# Nanobody variants against flowering-promoting factor 1-like protein 1

The target is flowering-promoting factor 1-like protein 1, from rosids.

Target sequence: MITRILHYYGGSQQQRMRRKILLHLPTNEVVSSYGSLEKILKGLGWERYYSDADHLLQFHKRTSIDLISLPRDFSKFNSIHMYDIVVKNPNVFHVRDM

Starting nanobody, numbered sequentially along the chain: QVQLVESGGALVQPGGSLRLSCAASGFTSGFYGSRWYRQAPGKEREWVAGILRKGDRIWYEDSVKGRFTISRDDARNTVYLQMNSLKPEDTAVYYCAKSSYTDEGISTLYWGQGTQVTVSS

Co-folded model of the target and the binder:
């Protein structure tokens, strides 16, 4: 009982923010930082997009309407952003439970 | 609440001109830019032209370069596609699209309902 409660409450805030993970299928690695994500996205033809929104990390392609827009603070990166990345990069990423 | 409305599509003869408009309303946060796409019957939707929000970058698909010009009027929240020297292969439904984003880094893609352009001899 105590261990179950402490695990639930002790991890609840971080667990809710990190319940999902973004998997890079070609390497079978979890995307655990924006540094690694940016390298992967650049290899897929994405370029940094610099808007007036300094609090965002954004990527675009010339011939696509698609914009990847992420909170610069990685602690705010969640499943909504992950699913968006999956849809915009078919067959490259997968979202799953921890 | 967010709306994109295209207008200006018509039936024209080869060599003719049309100007399409895409009026936007209801956008309250940042937006990336605007694109024109087209879809001919039985074909996939293809990109035609794009312009960034700041107007500093403009791109055209090779087959329309030199004939089509994208522009914008920020005061009216409207993007234009001036189409000159029209050819039968330009026949399609033309769509405008815009992406917006929130302070939380959530992007949303909006499409208009389209406007029909028919180039027929």
């Amino acid at each position: 009982m105590i261990t179950r409660i402490l695990h639930y409450y002790g991890g609840s805030q971080q667990q809710r923010m990190r319940r999902k993970i973004l998997l890079h299928l070609p390497t079978n690695e979890v995307v655990s930082s924006y540094g690694s994500l940016e390298k992967i996205l650049k290899g897929l033809g994405w370029e940094r997009y610099y808007s007036d929104a300094d609090h965002l990390l954004q990527f675009h392609k010339r011939t696509s309407i698609d914009l990847i827009s992420l909170p610069r603070d990685f602690s705010k990166f969640n499943s909504i952003h992950m699913y968006d990345i999956v849809v915009k990069n078919p067959n490259v990423f997968h979202v799953r439970d921890m | 609440q967010v709306q994109l409305v295209e207008s200006g599509g018509a039936l024209v003869q080869p060599g003719g001109s049309l100007r399409l408009s895409c009026a936007a309303s209801g956008f309250t946060s940042g937006f990336y830019g605007s694109r024109w796409y087209r879809q001919a019957p039985g074909k996939e939707r293809e990109w035609v032209a794009g312009i960034l929000r700041k107007g500093d970058r403009i791109w055209y698909e090779d087959s329309v370069k030199g004939r089509f010009t994208i522009s914008r009027d920020d005061a009216r929240n409207t993007v234009y596609l001036q189409m000159n020297s029209l050819k039968p292969e330009d026949t399609a439904v033309y769509y405008c699209a815009k992406s917006s984003y929130t302070d939380e880094g959530i992007s949303t893609l909006y499409w208009g309902q389209g406007t029909q352009v028919t180039v027929s001899s």

Nothing here has been assayed: structures and effects on binding are all model predictions.

## Trial 1: p.Tyr101Leu and p.Ile106Leu

With p.Tyr101Leu and p.Ile106Leu, the nanobody ranks far worse than the starting design, which remains the incumbent. In the binder's CDR3, Tyr101 rests against target Leu56 and Leu67, and Ile106 against target Ile80. Leucine may cover the first patch less well than an aromatic ring, but the variant cannot be placed reliably and the changes are not separated.

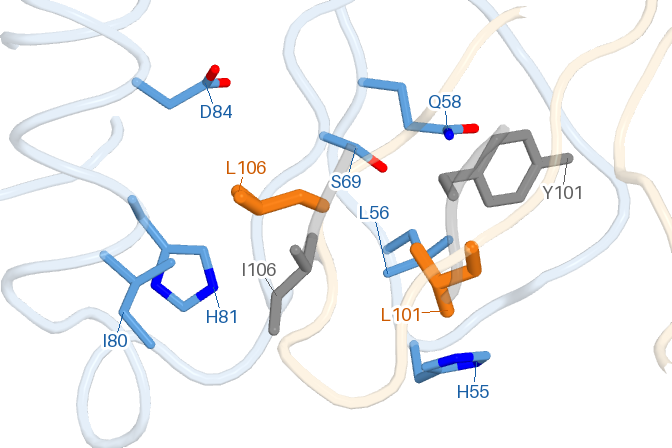
Changes p.Tyr101Leu and p.Ile106Leu near target Leu56 and Ile80, with old side chains gray, new ones orange and target residues blue. Only one of the repeated predictions is pictured each time, with dashes for its possible hydrogen bonds; a bond that most other predictions lack is treated as absent in the text.

## Trial 2: p.Arg53Phe and p.Gly105Ser

Pairing p.Arg53Phe with p.Gly105Ser puts the design far behind in the prediction, without a dependable binding mode. Arg53 in CDR2 has no stable target contact, while the backbone of CDR3 Gly105 hydrogen-bonds to target His81. That bond may need glycine's small size or flexibility.

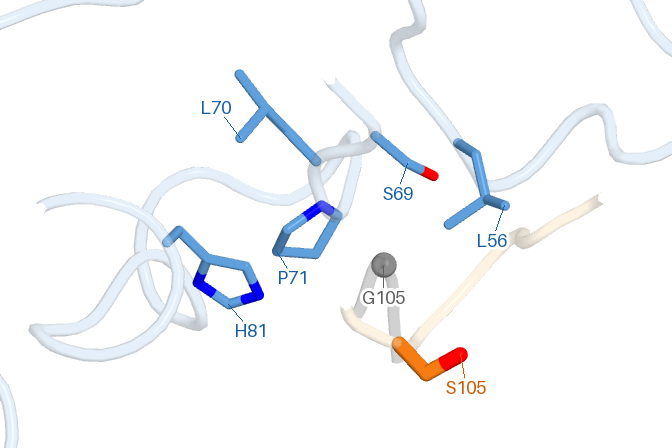
Change p.Gly105Ser, overlaid on the incumbent's pose, near target Pro71 and His81.

## Trial 3: p.Tyr32Phe and p.Leu52Arg

The variant carrying p.Tyr32Phe and p.Leu52Arg ranks far worse. In the incumbent, CDR1 Tyr32 nestles among target Tyr49, His60 and Leu67 and hydrogen-bonds to that histidine; CDR2 Leu52 also meets target Tyr49. Phenylalanine lacks the hydroxyl, and arginine puts a charge at a nonpolar contact. Either could explain why no convincing complex emerges.

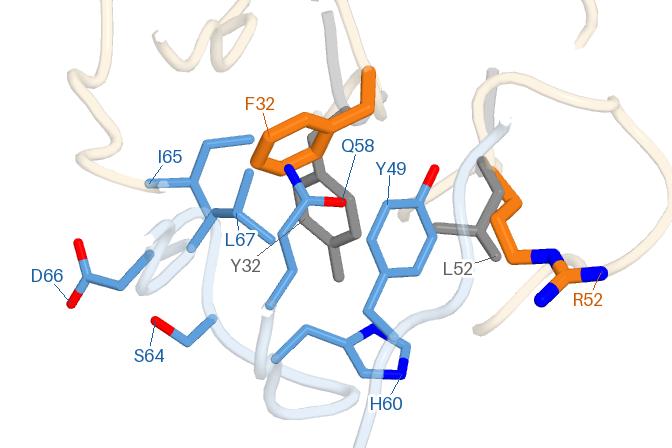
Changes p.Tyr32Phe and p.Leu52Arg, overlaid on the incumbent's pose, near target Tyr49 and His60.

## Trial 4: p.Gly33Asp and p.Ser107Thr

With p.Gly33Asp and p.Ser107Thr, the nanobody comes out ahead in the prediction and becomes the incumbent. In CDR1, Asp33 lies against target Ile65, which glycine only grazes. In CDR3, Thr107 gives up serine's hydrogen bond to the backbone of target Leu67 and lightly brushes target Leu67, Ser69, Asp84 and Lys88.

The interface also shifts elsewhere. Binder Lys54 gains packing against target Tyr49 and a hydrogen bond to the backbone of target Tyr50. Binder Arg35, Trp47 and Trp59 lose interactions with target Ser64, Thr63 and Arg62, respectively, and binder Arg57 approaches the like-charged target Arg62. The added contacts plausibly outweigh these costs, though neither change can be credited alone.

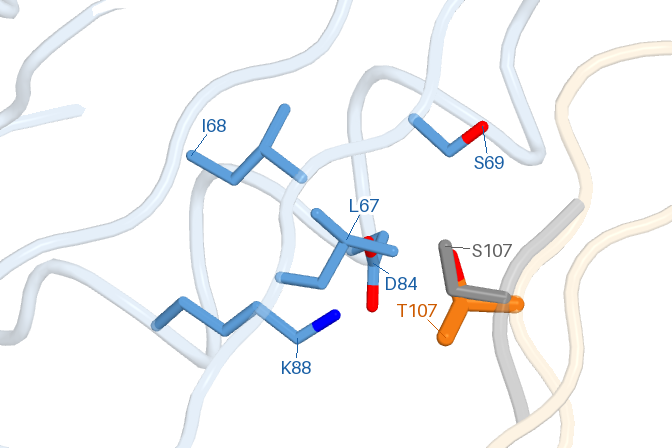
Change p.Ser107Thr near target Leu67, Ser69, Asp84 and Lys88.

## Trial 5: p.Ser99Thr and p.Ile106Leu

Adding p.Ser99Thr and p.Ile106Leu to the new incumbent gives a far worse rank and an uncertain placement. In the incumbent's CDR3, Ser99 has no persistent target contact and Ile106 only skims target Ile80. These contacts do not explain so large a drop.

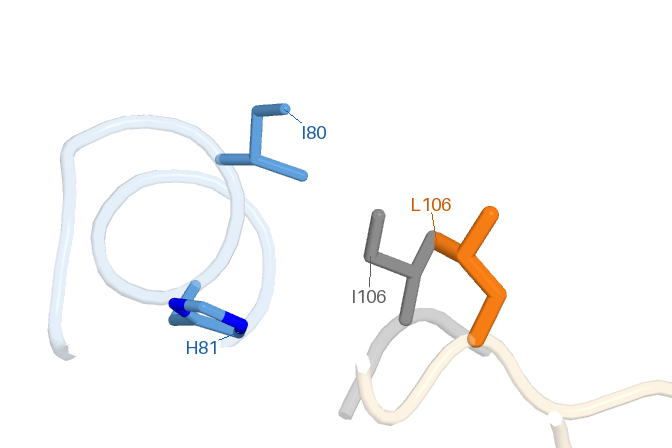
Change p.Ile106Leu beside target Ile80 and His81.

## Trial 6: p.Tyr32Trp and p.Glu104Ser

Together, p.Tyr32Trp and p.Glu104Ser come out far behind in the prediction, with no settled pose. Tryptophan is bulkier than binder Tyr32 and lacks its hydroxyl, so it may fit poorly beside target His60. CDR3 Glu104 bonds to target His81 through its backbone, which serine could in principle still do.

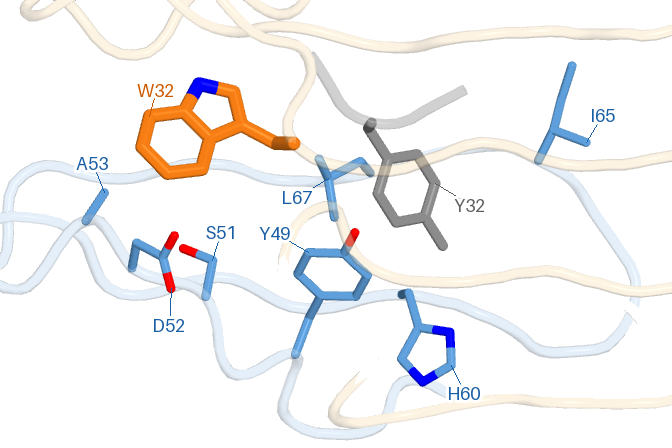
Change p.Tyr32Trp near target Tyr49, His60 and Leu67.

## Trial 7: p.Lys54Val and p.Gly105Tyr

The combination of p.Lys54Val and p.Gly105Tyr ranks far worse and cannot be docked with confidence. Valine may be too short to replace CDR2 Lys54 against target Tyr49, and its side chain cannot hydrogen-bond to target Tyr50. Tyrosine, like serine earlier, may disturb the backbone bond between binder position 105 and target His81.

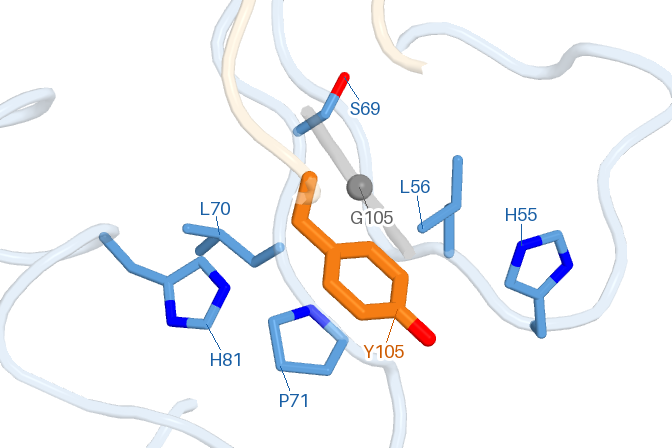
Change p.Gly105Tyr near target Leu56, Pro71 and His81.

## Trial 8: p.Arg35Pro and p.Tyr101Asp

Introducing p.Arg35Pro and p.Tyr101Asp leaves the design far behind in the prediction, its position unresolved. CDR1 Arg35 leans on target Ile65 and bonds to its backbone; proline removes that donor and may distort the binder's strand. Aspartate puts a charge where binder Tyr101 covers target Leu56, Gln58 and Leu67, probably a poor match for the leucines.

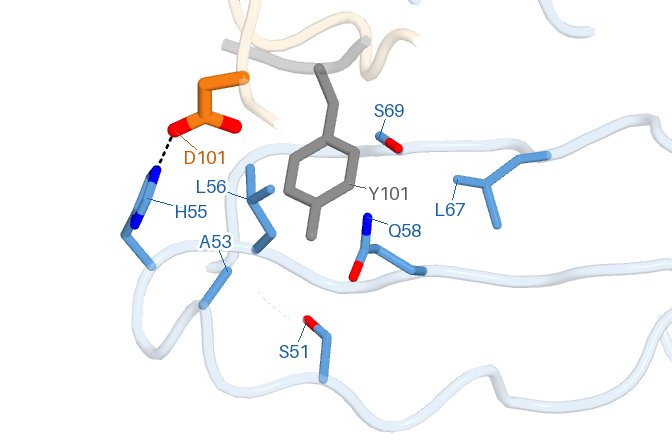
Change p.Tyr101Asp near target Leu56, Gln58 and Leu67.

## Trial 9: p.Tyr32Trp and p.Gly50Met

With p.Tyr32Trp and p.Gly50Met, the rank is far worse and no credible complex forms. Tryptophan again replaces the tyrosine that bonds to target His60. CDR2 Gly50 only just reaches target Ile65, and there may be too little room for methionine.

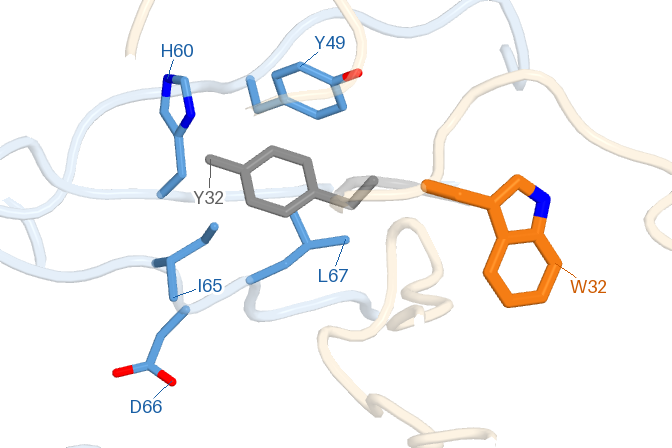
Change p.Tyr32Trp, overlaid on the incumbent's pose, near target Tyr49 and His60.

## Trial 10: p.Tyr32Phe and p.Trp59Phe

The aromatic swaps p.Tyr32Phe and p.Trp59Phe rank far worse, with no reliable placement. CDR2 Trp59 covers target Ser64 and Ile65 and hydrogen-bonds to the backbone of target Arg62. Both binder positions keep a ring but lose a polar group, suggesting that a ring alone is insufficient at one or both.

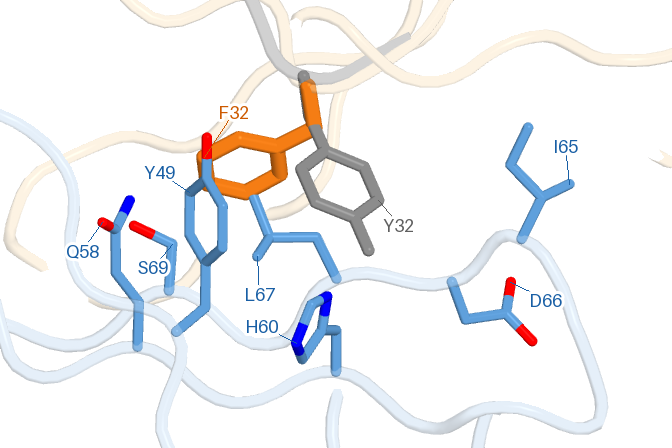
Change p.Tyr32Phe, overlaid on the incumbent's pose, near target His60 and Leu67.

## Trial 11: p.Arg35Gly and p.Asp103Thr

The variant with p.Arg35Gly and p.Asp103Thr comes out behind in the prediction. Binder Gly35 scarcely meets target Ile65 and loses arginine's bond to its backbone. In CDR3, Thr103 keeps a backbone hydrogen bond to target His55, but not aspartate's side-chain bond or packing.

Binder Tyr32 also loses contact with target Tyr49 and His60. New packing by binder Trp47 against target Arg62 and Thr63, and by binder Leu52 against target Tyr49, apparently does not compensate.

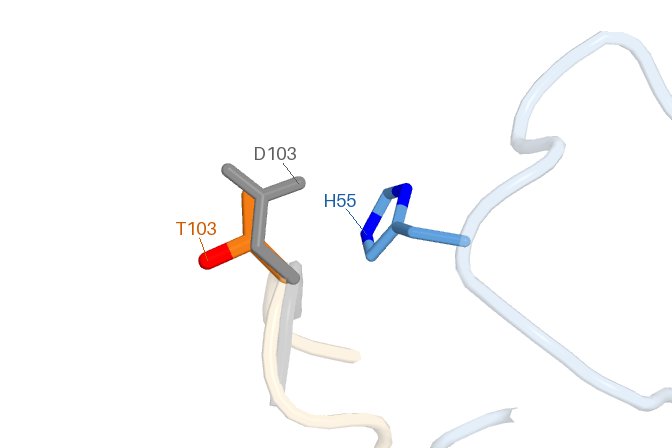
Change p.Asp103Thr beside target His55.

## Trial 12: p.Tyr32Ile and p.Lys54Asn

Combining p.Tyr32Ile with p.Lys54Asn gives a far worse rank and a doubtful pose. Both original binder residues touch target Tyr49, so shorter side chains may weaken that contact twice over. Isoleucine also has no hydroxyl to offer target His60.

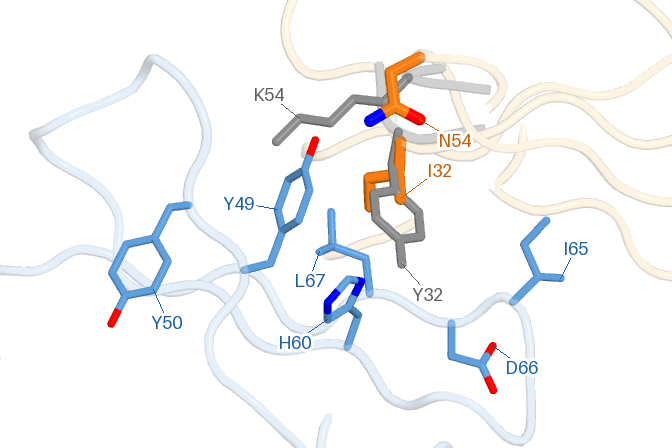
Changes p.Tyr32Ile and p.Lys54Asn, overlaid on the incumbent's pose, near target Tyr49, Tyr50 and His60.

## Trial 13: p.Tyr32Ile and p.Lys54Asp

When p.Tyr32Ile comes with p.Lys54Asp, the design falls far behind in the prediction, again without a clear pose. Aspartate cannot donate lysine's hydrogen bond to the backbone of target Tyr50. However, the shared loss of binder Tyr32 could account for both this result and the previous one.

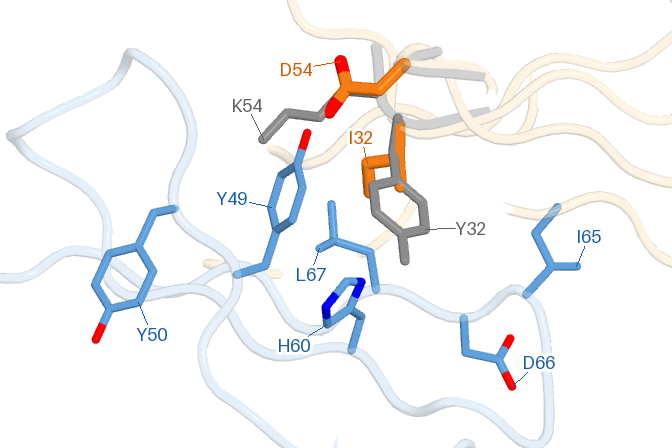
Changes p.Tyr32Ile and p.Lys54Asp, overlaid on the incumbent's pose, near target Tyr49, Tyr50 and His60.

## Trial 14: p.Asp33Phe and p.Trp59His

The pair p.Asp33Phe and p.Trp59His ranks far worse, leaving the complex ill-defined. Binder Asp33 and Trp59 both press against target Ile65. Phenylalanine may crowd that residue, while histidine may cover it less fully than tryptophan.

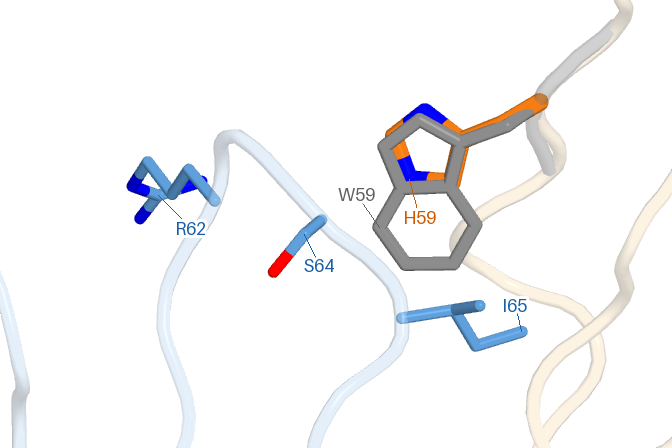
Change p.Trp59His, overlaid on the incumbent's pose, near target Arg62, Ser64 and Ile65.

## Trial 15: p.Ser100Val and p.Ile106Leu

The variant carrying p.Ser100Val and p.Ile106Leu ranks better and becomes the incumbent. CDR3 position 100 has no lasting target contact before or after. Where binder Ile106 only skims target Ile80, Leu106 settles against the helical target residues Ile80, His81 and Asp84 and forms a backbone-to-backbone hydrogen bond with target Ser69. Binder Thr107 now sits against target Leu67, although binder Asp103 and Gly105 lose their backbone bonds to target His55 and His81.

Leucine branches farther from the backbone and may fit the helix better, but it also appears in trials 1 and 5, which rank far worse. Any benefit therefore seems to depend on its neighbors, perhaps with Val100 shaping the loop.

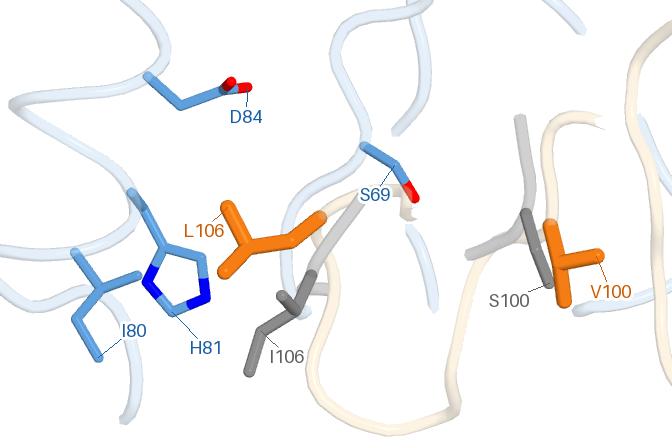
Changes p.Ile106Leu and p.Ser100Val with target Ser69, Ile80, His81 and Asp84.

## Trial 16: p.Tyr32Phe and p.Tyr101Leu

With p.Tyr32Phe and p.Tyr101Leu, the nanobody comes out far behind in the prediction and has no trustworthy placement. Both binder tyrosines contact target Leu67. Losing the hydroxyl beside target His60, the ring over target Leu56, or both may be responsible.

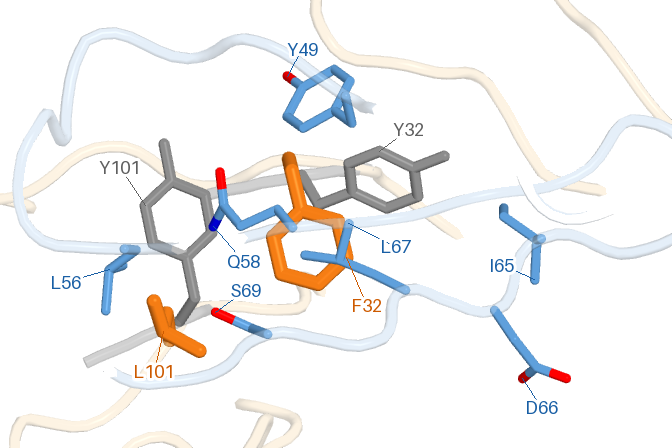
Changes p.Tyr32Phe and p.Tyr101Leu, overlaid on the incumbent's pose, near target Tyr49, Leu56 and Leu67.

## The design with p.Gly33Asp, p.Ser100Val, p.Ile106Leu and p.Ser107Thr

The best design carries the changes from trials 4 and 15. It ranks far better than the start, and its interface is predicted with moderate confidence.

Final sequence: QVQLVESGGALVQPGGSLRLSCAASGFTSGFYDSRWYRQAPGKEREWVAGILRKGDRIWYEDSVKGRFTISRDDARNTVYLQMNSLKPEDTAVYYCAKSVYTDEGLTTLYWGQGTQVTVSS

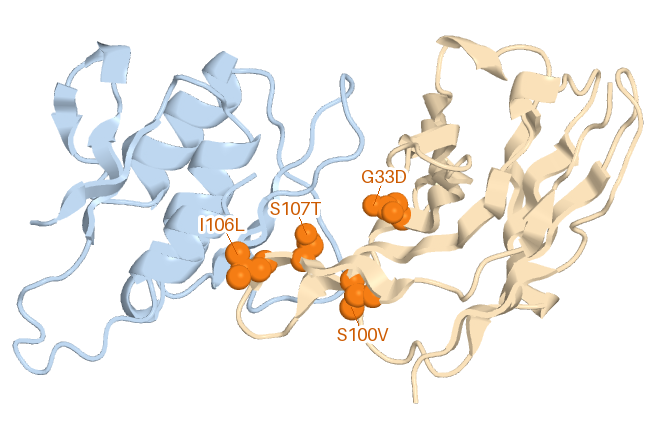
The final complex, with the target pale blue, the binder pale orange and side chains that differ from the start as orange spheres.

## What this target wants from a binder

The predictions favor tyrosine at binder position 32, with a ring for target Tyr49 and Leu67 and a hydroxyl for target His60, and at position 101, over target Leu56 and Leu67. They favor surrounding target Ile65 with the binder's compact Asp33, long Arg35 and broad Trp59. Binder Lys54 and Asp103 supply hydrogen bonds to the target's Tyr50 backbone and His55, respectively. Binder Leu106, accompanied by Val100 and Thr107, provides nonpolar packing against the target helix.

The predictions disfavor variants that replace either tyrosine, shorten binder Arg35, Lys54 or Trp59, or give Gly105 a side chain. Every trial pairs two changes, so these preferences are inferences; the most often repeated is to keep Tyr32.